# A nanobody against a phage integrase domain

The target was the N-terminal SAM-like domain of a phage integrase from Eubacteriales.

Target sequence: MYLEDLYSEFLEYMKSEKDASKLTIEAYKRDFNISLDFLAINKIEPNLSNMRTPIIRKYIYYMNSVKKYTSTTLCRRINSLRSFFKFVLSQEYIDKNPMNPITTP

Starting nanobody, numbered sequentially rather than by an antibody scheme: QVQLQESGGGLVQAGGSLRLSCAASGISSIRNPLAWYRQTPGKQRERIAIITRTGATDYVDSVKGRFTISRDDAKNTMYLQMNSLIPEDTAVYYCNLYYRYRSSRPDFWGRGTQVTVSS

Predicted complex (target, then binder):
């Protein structure tokens, strides 16, 4: 399953089920585009099967050490990713949440 | 059908500059990542520069500071500005479009343009 299709489904869930604000939806879209940048730079196909904990740790490193985002921005993007994988797990697209071993700084 | 066409290659003396262009046709938008690769005879093709969906760029160390990738979305065209050229930059340069519709999508490649840097 391609991440773009799953993320579109997630954003509709956030709108309809969670009453997420328009500002939250736009922030999540921006966060997702940064994750796609990381995957493209590292030649990683943007599918769900590649989104395992080691890859996600490399993405967090990219945001922190390569892009040098502020800690506020880093934490928000990690948290939007947690929300996404919580949704993906709840829809039974995965059996195990790859974010579970990851701590927010 | 997506087609990529490189131009701007040629012969240049060491220390000189070239600008390569890659025009994309058969696609309504080049929002997908675009990259420049180069290949010398007997070696594997290497990615030397990429520009991503958000406009972030990345370069291999051998060209960092000398080469600049850019994109003009209105013209569906990618550029590579190559400055301070050295003979080791002699290669065929290819443009690449990372094109994704389904799980088994091919990348698209240009035919390549020769860059020759004489000492």
């Amino acid at each position: 399953m391609y991440l773009e299709d799953l993320y579109s489904e997630f954003l509709e869930y956030m709108k309809s089920e969670k009453d997420a604000s328009k500002l939250t939806i736009e922030a999540y879209k921006r966060d997702f585009n940064i994750s796609l940048d990381f995957l493209a730079i590292n030649k990683i196909e943007p599918n769900l099967s590649n989104m395992r904990t080691p890859i996600i740790r490399k993405y967090i490193y990219y945001m922190n050490s390569v892009k040098k985002y502020t800690s506020t921005t880093l934490c928000r993007r990690i948290n939007s990713l947690r929300s996404f994988f919580k949704f993906v797990l709840s829809q039974e697209y995965i059996d195990k949440n790859p974010m579970n071993p990851i701590t927010t700084p | 059908q997506v087609q990529l066409q490189e131009s701007g290659g040629g012969l240049v003396q060491a220390g000189g500059s070239l600008r390569l262009s890659c025009a994309a046709s058969g696609i309504s938008s080049i929002r997908n990542p675009l990259a420049w690769y180069r290949q010398t005879p007997g070696k594997q093709r290497e990615r030397i520069a990429i520009i991503t969906r958000t406009g972030a760029t990345d370069y291999v160390d051998s060209v960092k500071g000398r080469f600049t990738i850019s994109r003009d979305d209105a013209k569906n065209t990618m550029y590579l500005q190559m400055n301070s050229l050295i003979p080791e930059d002699t290669a065929v340069y290819y443009c690449n479009l990372y094109y994704r519709y389904r799980s088994s999508r091919p990348d698209f490649w240009g035919r390549g343009t020769q860059v020759t840097v004489s000492s």

All structures, and all judgments of whether a change strengthened, weakened or preserved binding, were computed rather than measured.

## CDR2 and CDR3 at the target surface

For I50F/R100G, the predicted binding verdict against the starting design was strongly unfavorable. Binder Ile50 in CDR2 had rested against target Ala40 and Ile41, while Arg100 in CDR3 had formed a salt bridge with target Glu45. The variant could not be placed reliably on the target. Phenylalanine may have crowded a snug hydrophobic contact, and glycine cannot supply a charge, but their effects could not be separated.

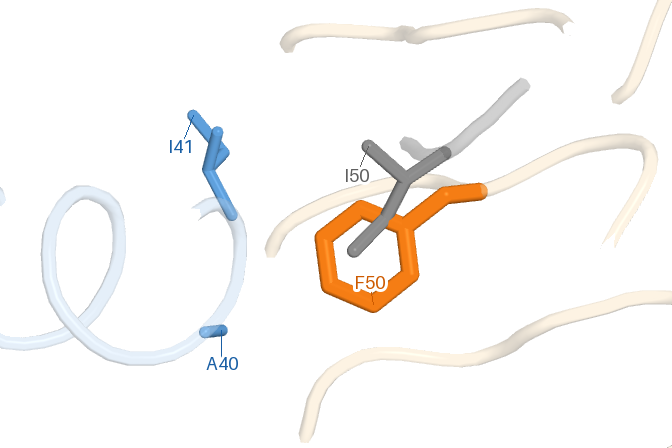
I50F beside target Ala40 and Ile41, with the old side chain gray, the new one orange and target residues blue. Here and below, any dashes link polar atoms that lie close in one sampled model; the description keeps to bonds found in a majority of the models.

Introducing Y98Q/R105A brought a predicted improvement in binding, and this variant became the current lead. In CDR3, Tyr98 had leaned on target Pro46, whereas Gln98 made no lasting contact. Position 105 engaged the target neither before nor after. The aromatic contact was evidently dispensable, though its loss does not explain the gain.

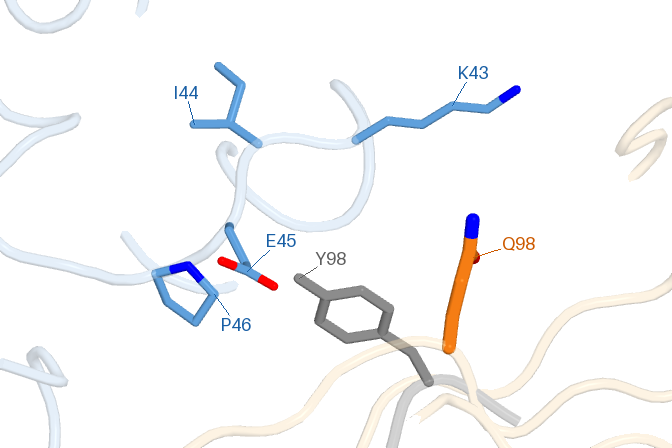
Y98Q near target Lys43, Ile44, Glu45 and Pro46.

## CDR2 along the Asp37 helix

For binding to the target, A56W was predicted to be very harmful. The small Ala56 of CDR2 had only grazed target Asp37, Tyr62 and Lys67, and with tryptophan there, no dependable complex emerged. The space among these residues probably could not accept a large, rigid ring system.

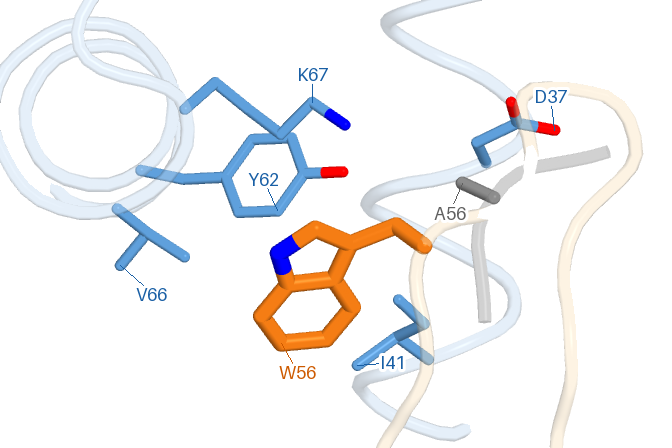
A56W among target Asp37, Ile41, Tyr62, Val66 and Lys67.

Following R53K, predicted affinity decreased relative to the current lead. Lys53 preserved the CDR2 arginine's hydrogen bond and packing with target Asn33, but lost its salt bridge to target Glu4. Positive charge alone was therefore insufficient. Arginine's longer reach and broad guanidinium group likely let it serve both partners at once.

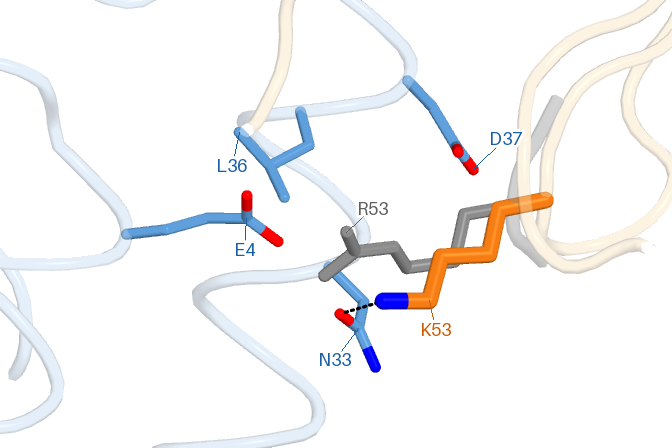
R53K with target Glu4, Asn33, Leu36 and Asp37.

Looking at R53G/T54M/Y99R/S103A, the computed verdict was unfavorable. Gly53 gave up target Glu4 and Asn33 and merely brushed Asp37. Met54 added packing with target Ile34 and kept a backbone hydrogen bond to Asp37, but lost the one made by threonine's hydroxyl. In CDR3, Ala103 gained packing and a backbone hydrogen bond with target Tyr2, while position 99 stayed unengaged. The polar losses in CDR2 plausibly outweighed these additions.

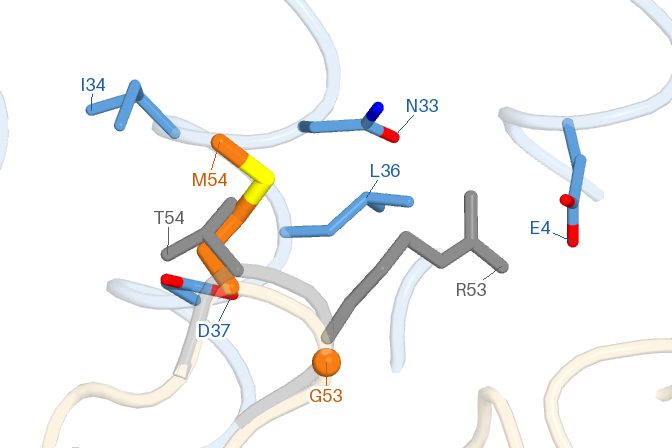
T54M and R53G with target Glu4, Asn33, Ile34, Leu36 and Asp37.

Introducing T52D/A56R/Y99F/S103D produced a steep decline in predicted binding and left no trustworthy binding mode. Binder Thr52 had hydrogen-bonded to target Asp37 and nestled against it and Ile41. Aspartate would set like charges together there, as would Arg56 near target Lys67. Either repulsion could have contributed. In CDR3, Tyr99 had made no regular contact, and Ser103 had only skimmed target Tyr2.

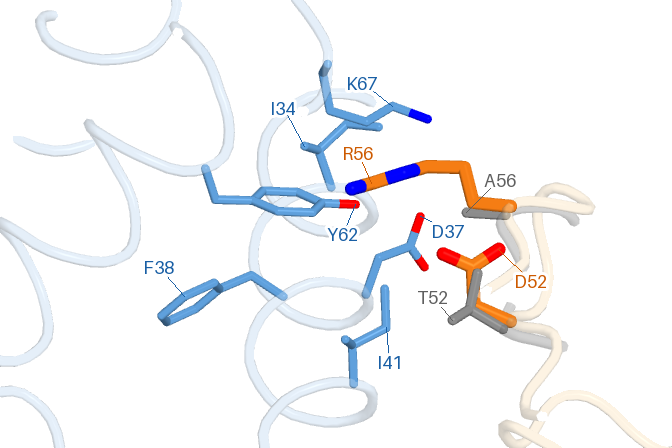
T52D and A56R, overlaid on the earlier design's pose, with target Ile34, Asp37, Phe38, Ile41, Tyr62 and Lys67.

R53Y/T54I/Y99N/R100K was also predicted to be very harmful, with the nanobody's position left uncertain. Tyrosine could not reproduce the salt bridge from Arg53 to target Glu4, and isoleucine lacked the hydroxyl that Thr54 offered target Asp37. These looked the likelier causes, since Tyr99 had been unengaged and Arg100 by now lay only loosely against target Tyr2, Glu45 and Pro46.

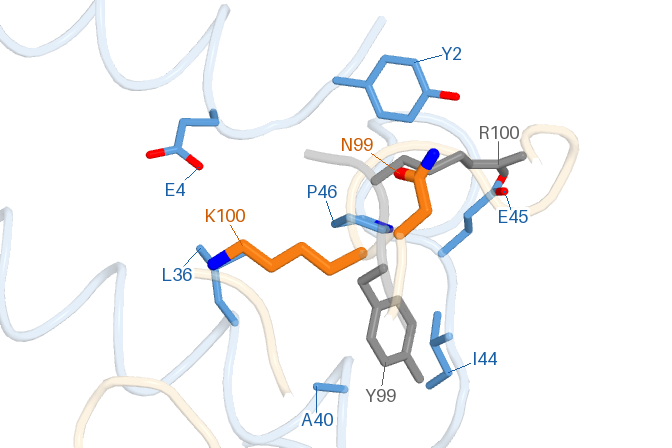
R100K and Y99N, overlaid on the earlier design's pose, with target Tyr2, Glu4, Leu36, Ala40, Ile44, Glu45 and Pro46.

## The middle of CDR3

After Y101K, predicted affinity fell sharply below that of the current lead. The binder's Tyr101 had lain against target Leu36 and Pro46, whereas Lys101 made just a backbone hydrogen bond to target Tyr2. Binder Arg53 also lost its hydrogen bond to target Asn33. A slender lysine apparently could not replace the ring's flat packing surface, and the disturbance reached CDR2.

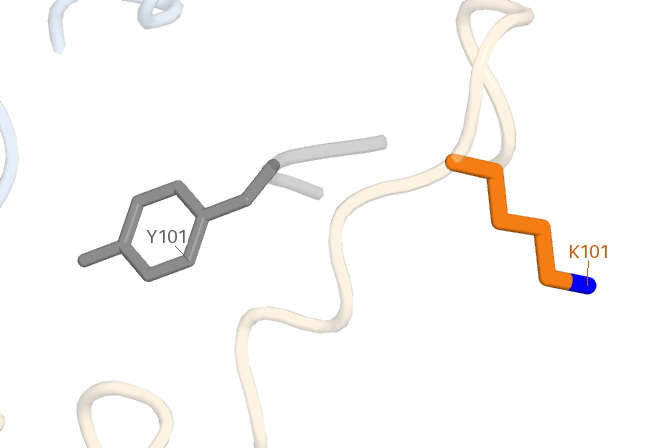
Y101K, with the old binder overlaid on the new pose and no target residue near enough to draw.

The computed verdict on Y99I was unfavorable. Neither tyrosine nor isoleucine held a contact with the target, so the contacts offer no explanation. A side chain branched close to the backbone might have altered the shape of CDR3.

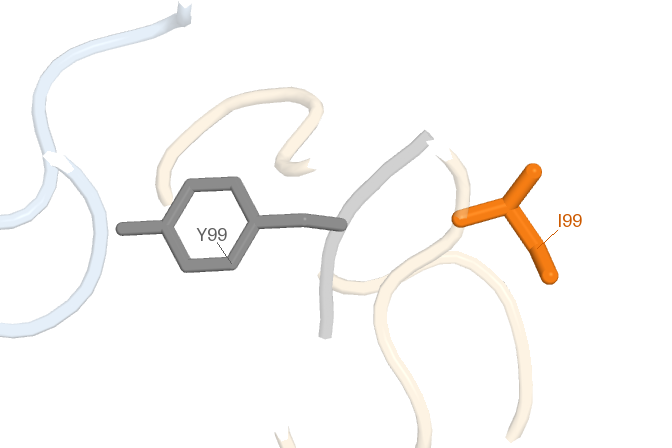
Y99I, with the old binder overlaid on the new pose and no target residue within drawing range.

## CDR1, position 56 and the CDR3 flank

Introducing S29I/R31G/A56E/R102T improved predicted binding, and all four substitutions passed into the current lead. Where Ala56 had made only glancing contacts, Glu56 formed a salt bridge with target Lys67. A flexible acid plausibly suited this spot better than the tryptophan or arginine tried earlier. CDR1 positions 29 and 31 remained unengaged, and position 102 traded a faint touch on target Tyr2 for one on Asp5. The bridge is an appealing explanation, but it was never tested alone.

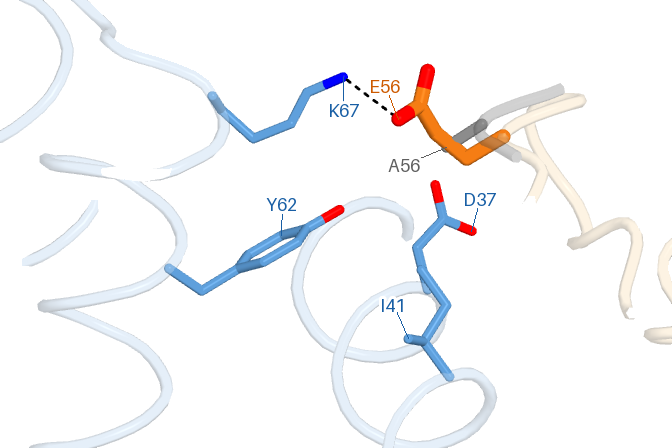
A56E with target Asp37, Ile41, Tyr62 and Lys67.

For predicted binding, I30S was essentially inconsequential and was not carried forward. This CDR1 position had no persistent target contact with either side chain. The backbone hydrogen bond from binder Thr54 to target Asp37 disappeared, which suggested that this particular bond mattered little.

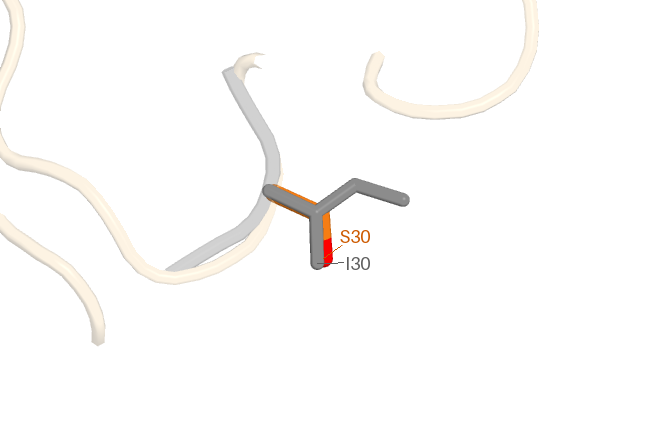
I30S, with no target residue close enough to show.

With P106A, predicted affinity increased greatly, making this variant the current lead. CDR3 position 106 did not engage the target as either residue. Elsewhere, however, binder Arg53 gained packing with target Leu36, Glu56 with target Ile41, and Arg100 with target Glu45, although Thr54 lost its backbone bond to target Asp37. Proline restricts the backbone, so removing it may have let the loop, and with it the whole binding face, settle more closely.

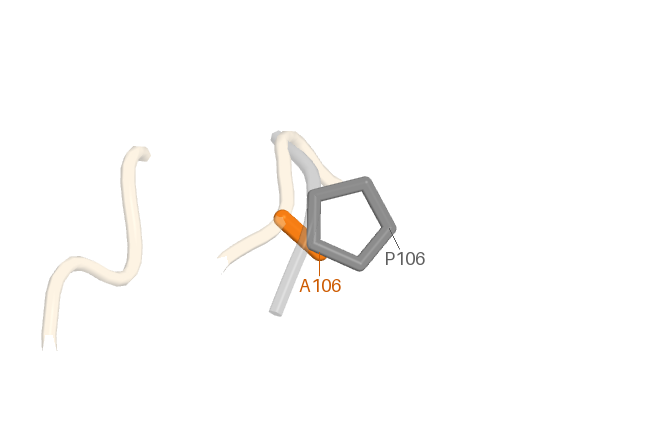
P106A, with no target residue in the close-up.

## The helical patch and the target's N-terminus

Looking at P33V/I50V/R53Y/T102Y, the predicted verdict was strongly unfavorable. Val33 in CDR1 still met target Ala40, but the shorter Val50 no longer reached Ala40 or Ile41. Tyr53 kept target Leu36 and made a backbone hydrogen bond to Asp37, while surrendering Glu4 and Asn33. Thr102 had by now been hydrogen-bonded to target Asp5 and the Tyr2 backbone, and Tyr102 held neither. Packing by binder Glu56 and Arg100 also diminished, so the damage was probably shared.

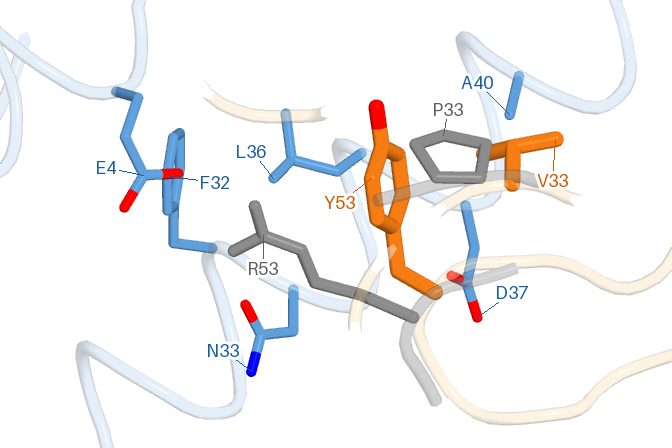
R53Y and P33V with target Glu4, Phe32, Asn33, Leu36, Asp37 and Ala40.

Introducing Y101R gave no appreciable shift in predicted binding, so tyrosine stayed. In the current lead, Tyr101 rested on target Glu4. Arginine preserved that contact and added a salt bridge, while binder Glu56 lost its packing with target Ile41. The flat guanidinium may have imitated the ring better than lysine had, although lysine was tested in an earlier lead with different contacts.

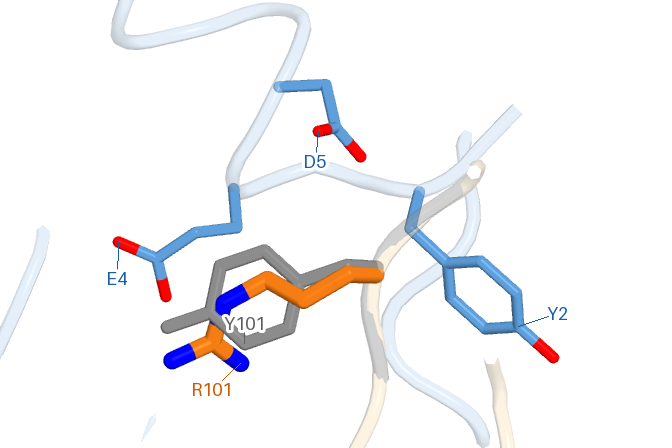
Y101R near target Tyr2, Glu4 and Asp5.

For binding to the target, R100L was predicted to be harmful. Arg100 had fitted against target Tyr2, Glu45 and Pro46, with a salt bridge to Glu45. Leucine only brushed target Glu4, Leu36 and Pro46. Binder Thr102 lost two hydrogen bonds and Glu56 its contact with target Ile41, though Thr54 regained its backbone bond. The long, charged arginine seemed to help hold CDR3 in place.

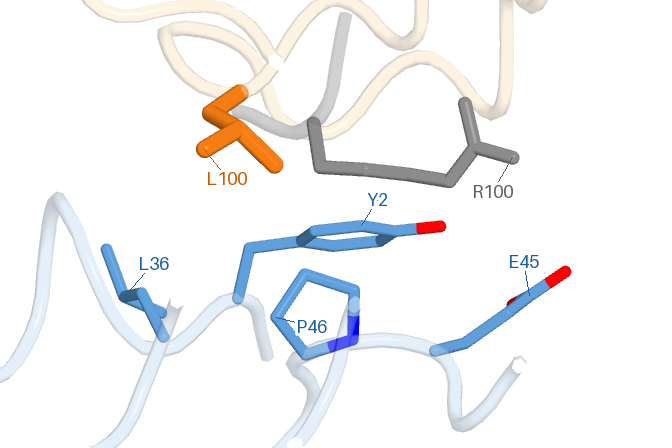
R100L with target Tyr2, Leu36, Glu45 and Pro46.

Following T52V/T54Y/R100K/A105P, predicted affinity dropped far below that of the current lead. Val52 retained threonine's packing, but both it and Tyr54 lost hydrogen bonds to target Asp37, with Tyr54 bonding to target Asn33 instead. Lys100 abandoned target Glu45, Pro105 lost alanine's contact with target Tyr2, and Arg53 lost its bridge to target Glu4. New contacts from Glu56 to target Tyr62 and from Tyr101 to target Leu36 evidently did not compensate.

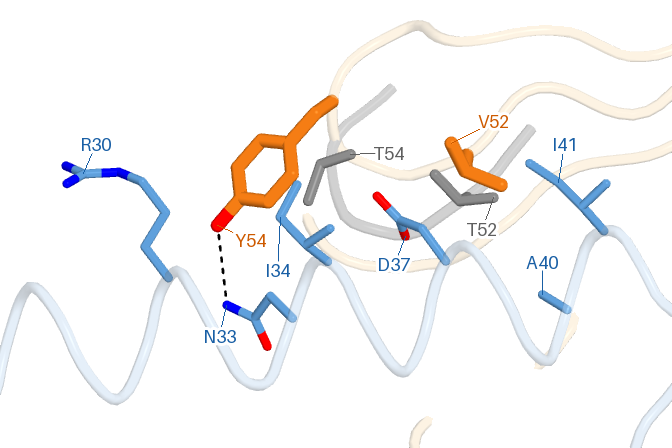
T54Y and T52V with target Arg30, Asn33, Ile34, Asp37, Ala40 and Ile41.

The computed verdict on P33V/T54K was strongly unfavorable, and no credible bound arrangement was found. Binder Pro33 had touched target Ala40, while Thr54 had fitted against target Asn33 and Asp37, hydrogen-bonding to the latter. Valine had kept the Ala40 contact in an earlier variant, which casts some suspicion on lysine. Despite its complementary charge, it may have been too long for threonine's place.

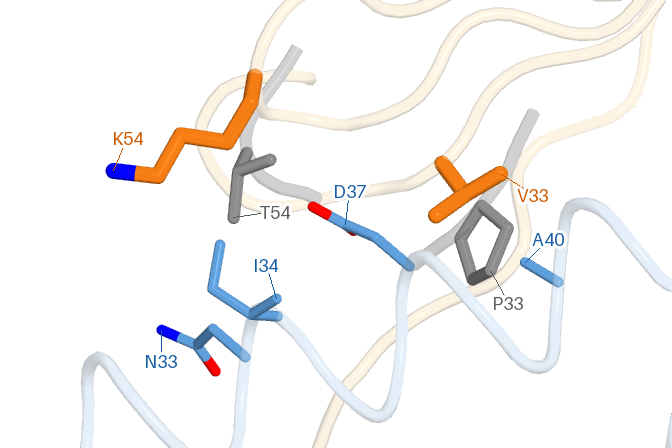
T54K and P33V with target Asn33, Ile34, Asp37 and Ala40.

Introducing R100D/Y101F caused a large decline in predicted binding. Phe101 still rested on target Glu4, but Asp100 kept none of arginine's contacts. As with R100L, binder Thr102 lost two hydrogen bonds and Glu56 slipped off target Ile41. A short acid near target Glu45 was the more probable cause, though it was not tested by itself.

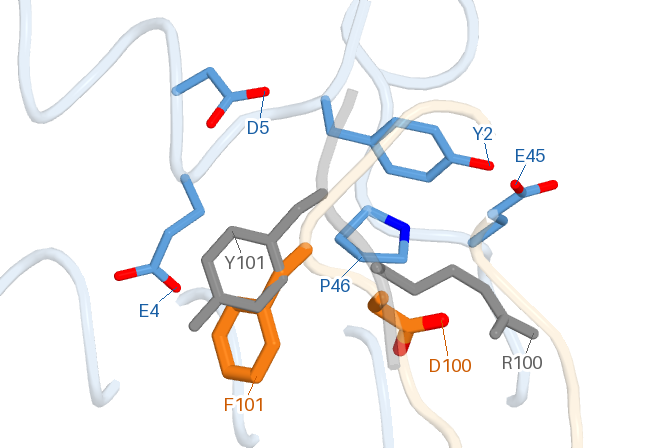
R100D and Y101F with target Tyr2, Glu4, Asp5, Glu45 and Pro46.

## The interface as a whole

The best design carried S29I/R31G/A56E/Y98Q/R102T/R105A/P106A. Its interface was modelled with confidence, and its predicted binding far exceeded that of the starting nanobody.

Final sequence: QVQLQESGGGLVQAGGSLRLSCAASGISIIGNPLAWYRQTPGKQRERIAIITRTGETDYVDSVKGRFTISRDDAKNTMYLQMNSLIPEDTAVYYCNLQYRYTSSAADFWGRGTQVTVSS

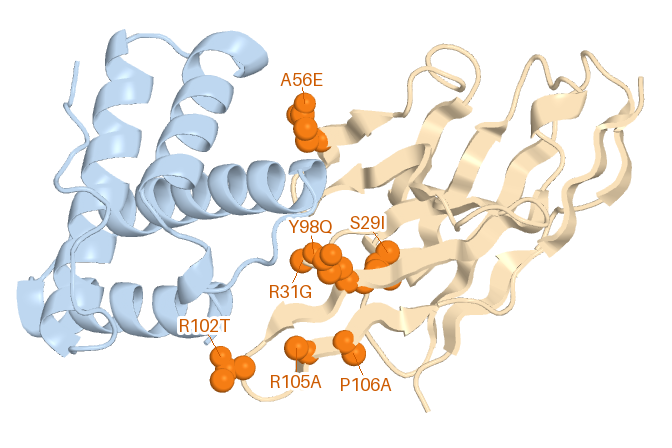
The final complex, with the target pale blue, the binder pale orange and the side chains changed from the start as orange spheres.

The predictions favored a binder that surrounded target Ala40 and Ile41 with modestly sized groups. Pro33, Ile50 and Asp58 provided packing there, while framework Arg47 hydrogen-bonded to the target backbone. Beside this patch, target Asp37 appeared to prefer the small hydroxyl-bearing side chains of Thr52 and Thr54, though these were only ever replaced alongside other substitutions.

Around that core, the predictions favored complementary charges with enough reach: Arg53 for target Glu4, Arg100 for target Glu45 and, less certainly, Glu56 for target Lys67. Near the target's N-terminus, binder position 101 accepted a flat tyrosine or arginine, Thr102 supplied hydrogen bonds to target Tyr2 and Asp5, and Ala105 lay against that same tyrosine. Alanine was strongly preferred over proline at binder position 106, apparently through an indirect effect.

On the binder, the predictions argued against bulky aromatics at 56 and perhaps 50, lysine at 53 or 101, leucine at 100 and isoleucine at 99. Variants that placed an acid facing target Asp37 or Glu45, or removed the hydroxyls that bonded to Asp37, also fared poorly.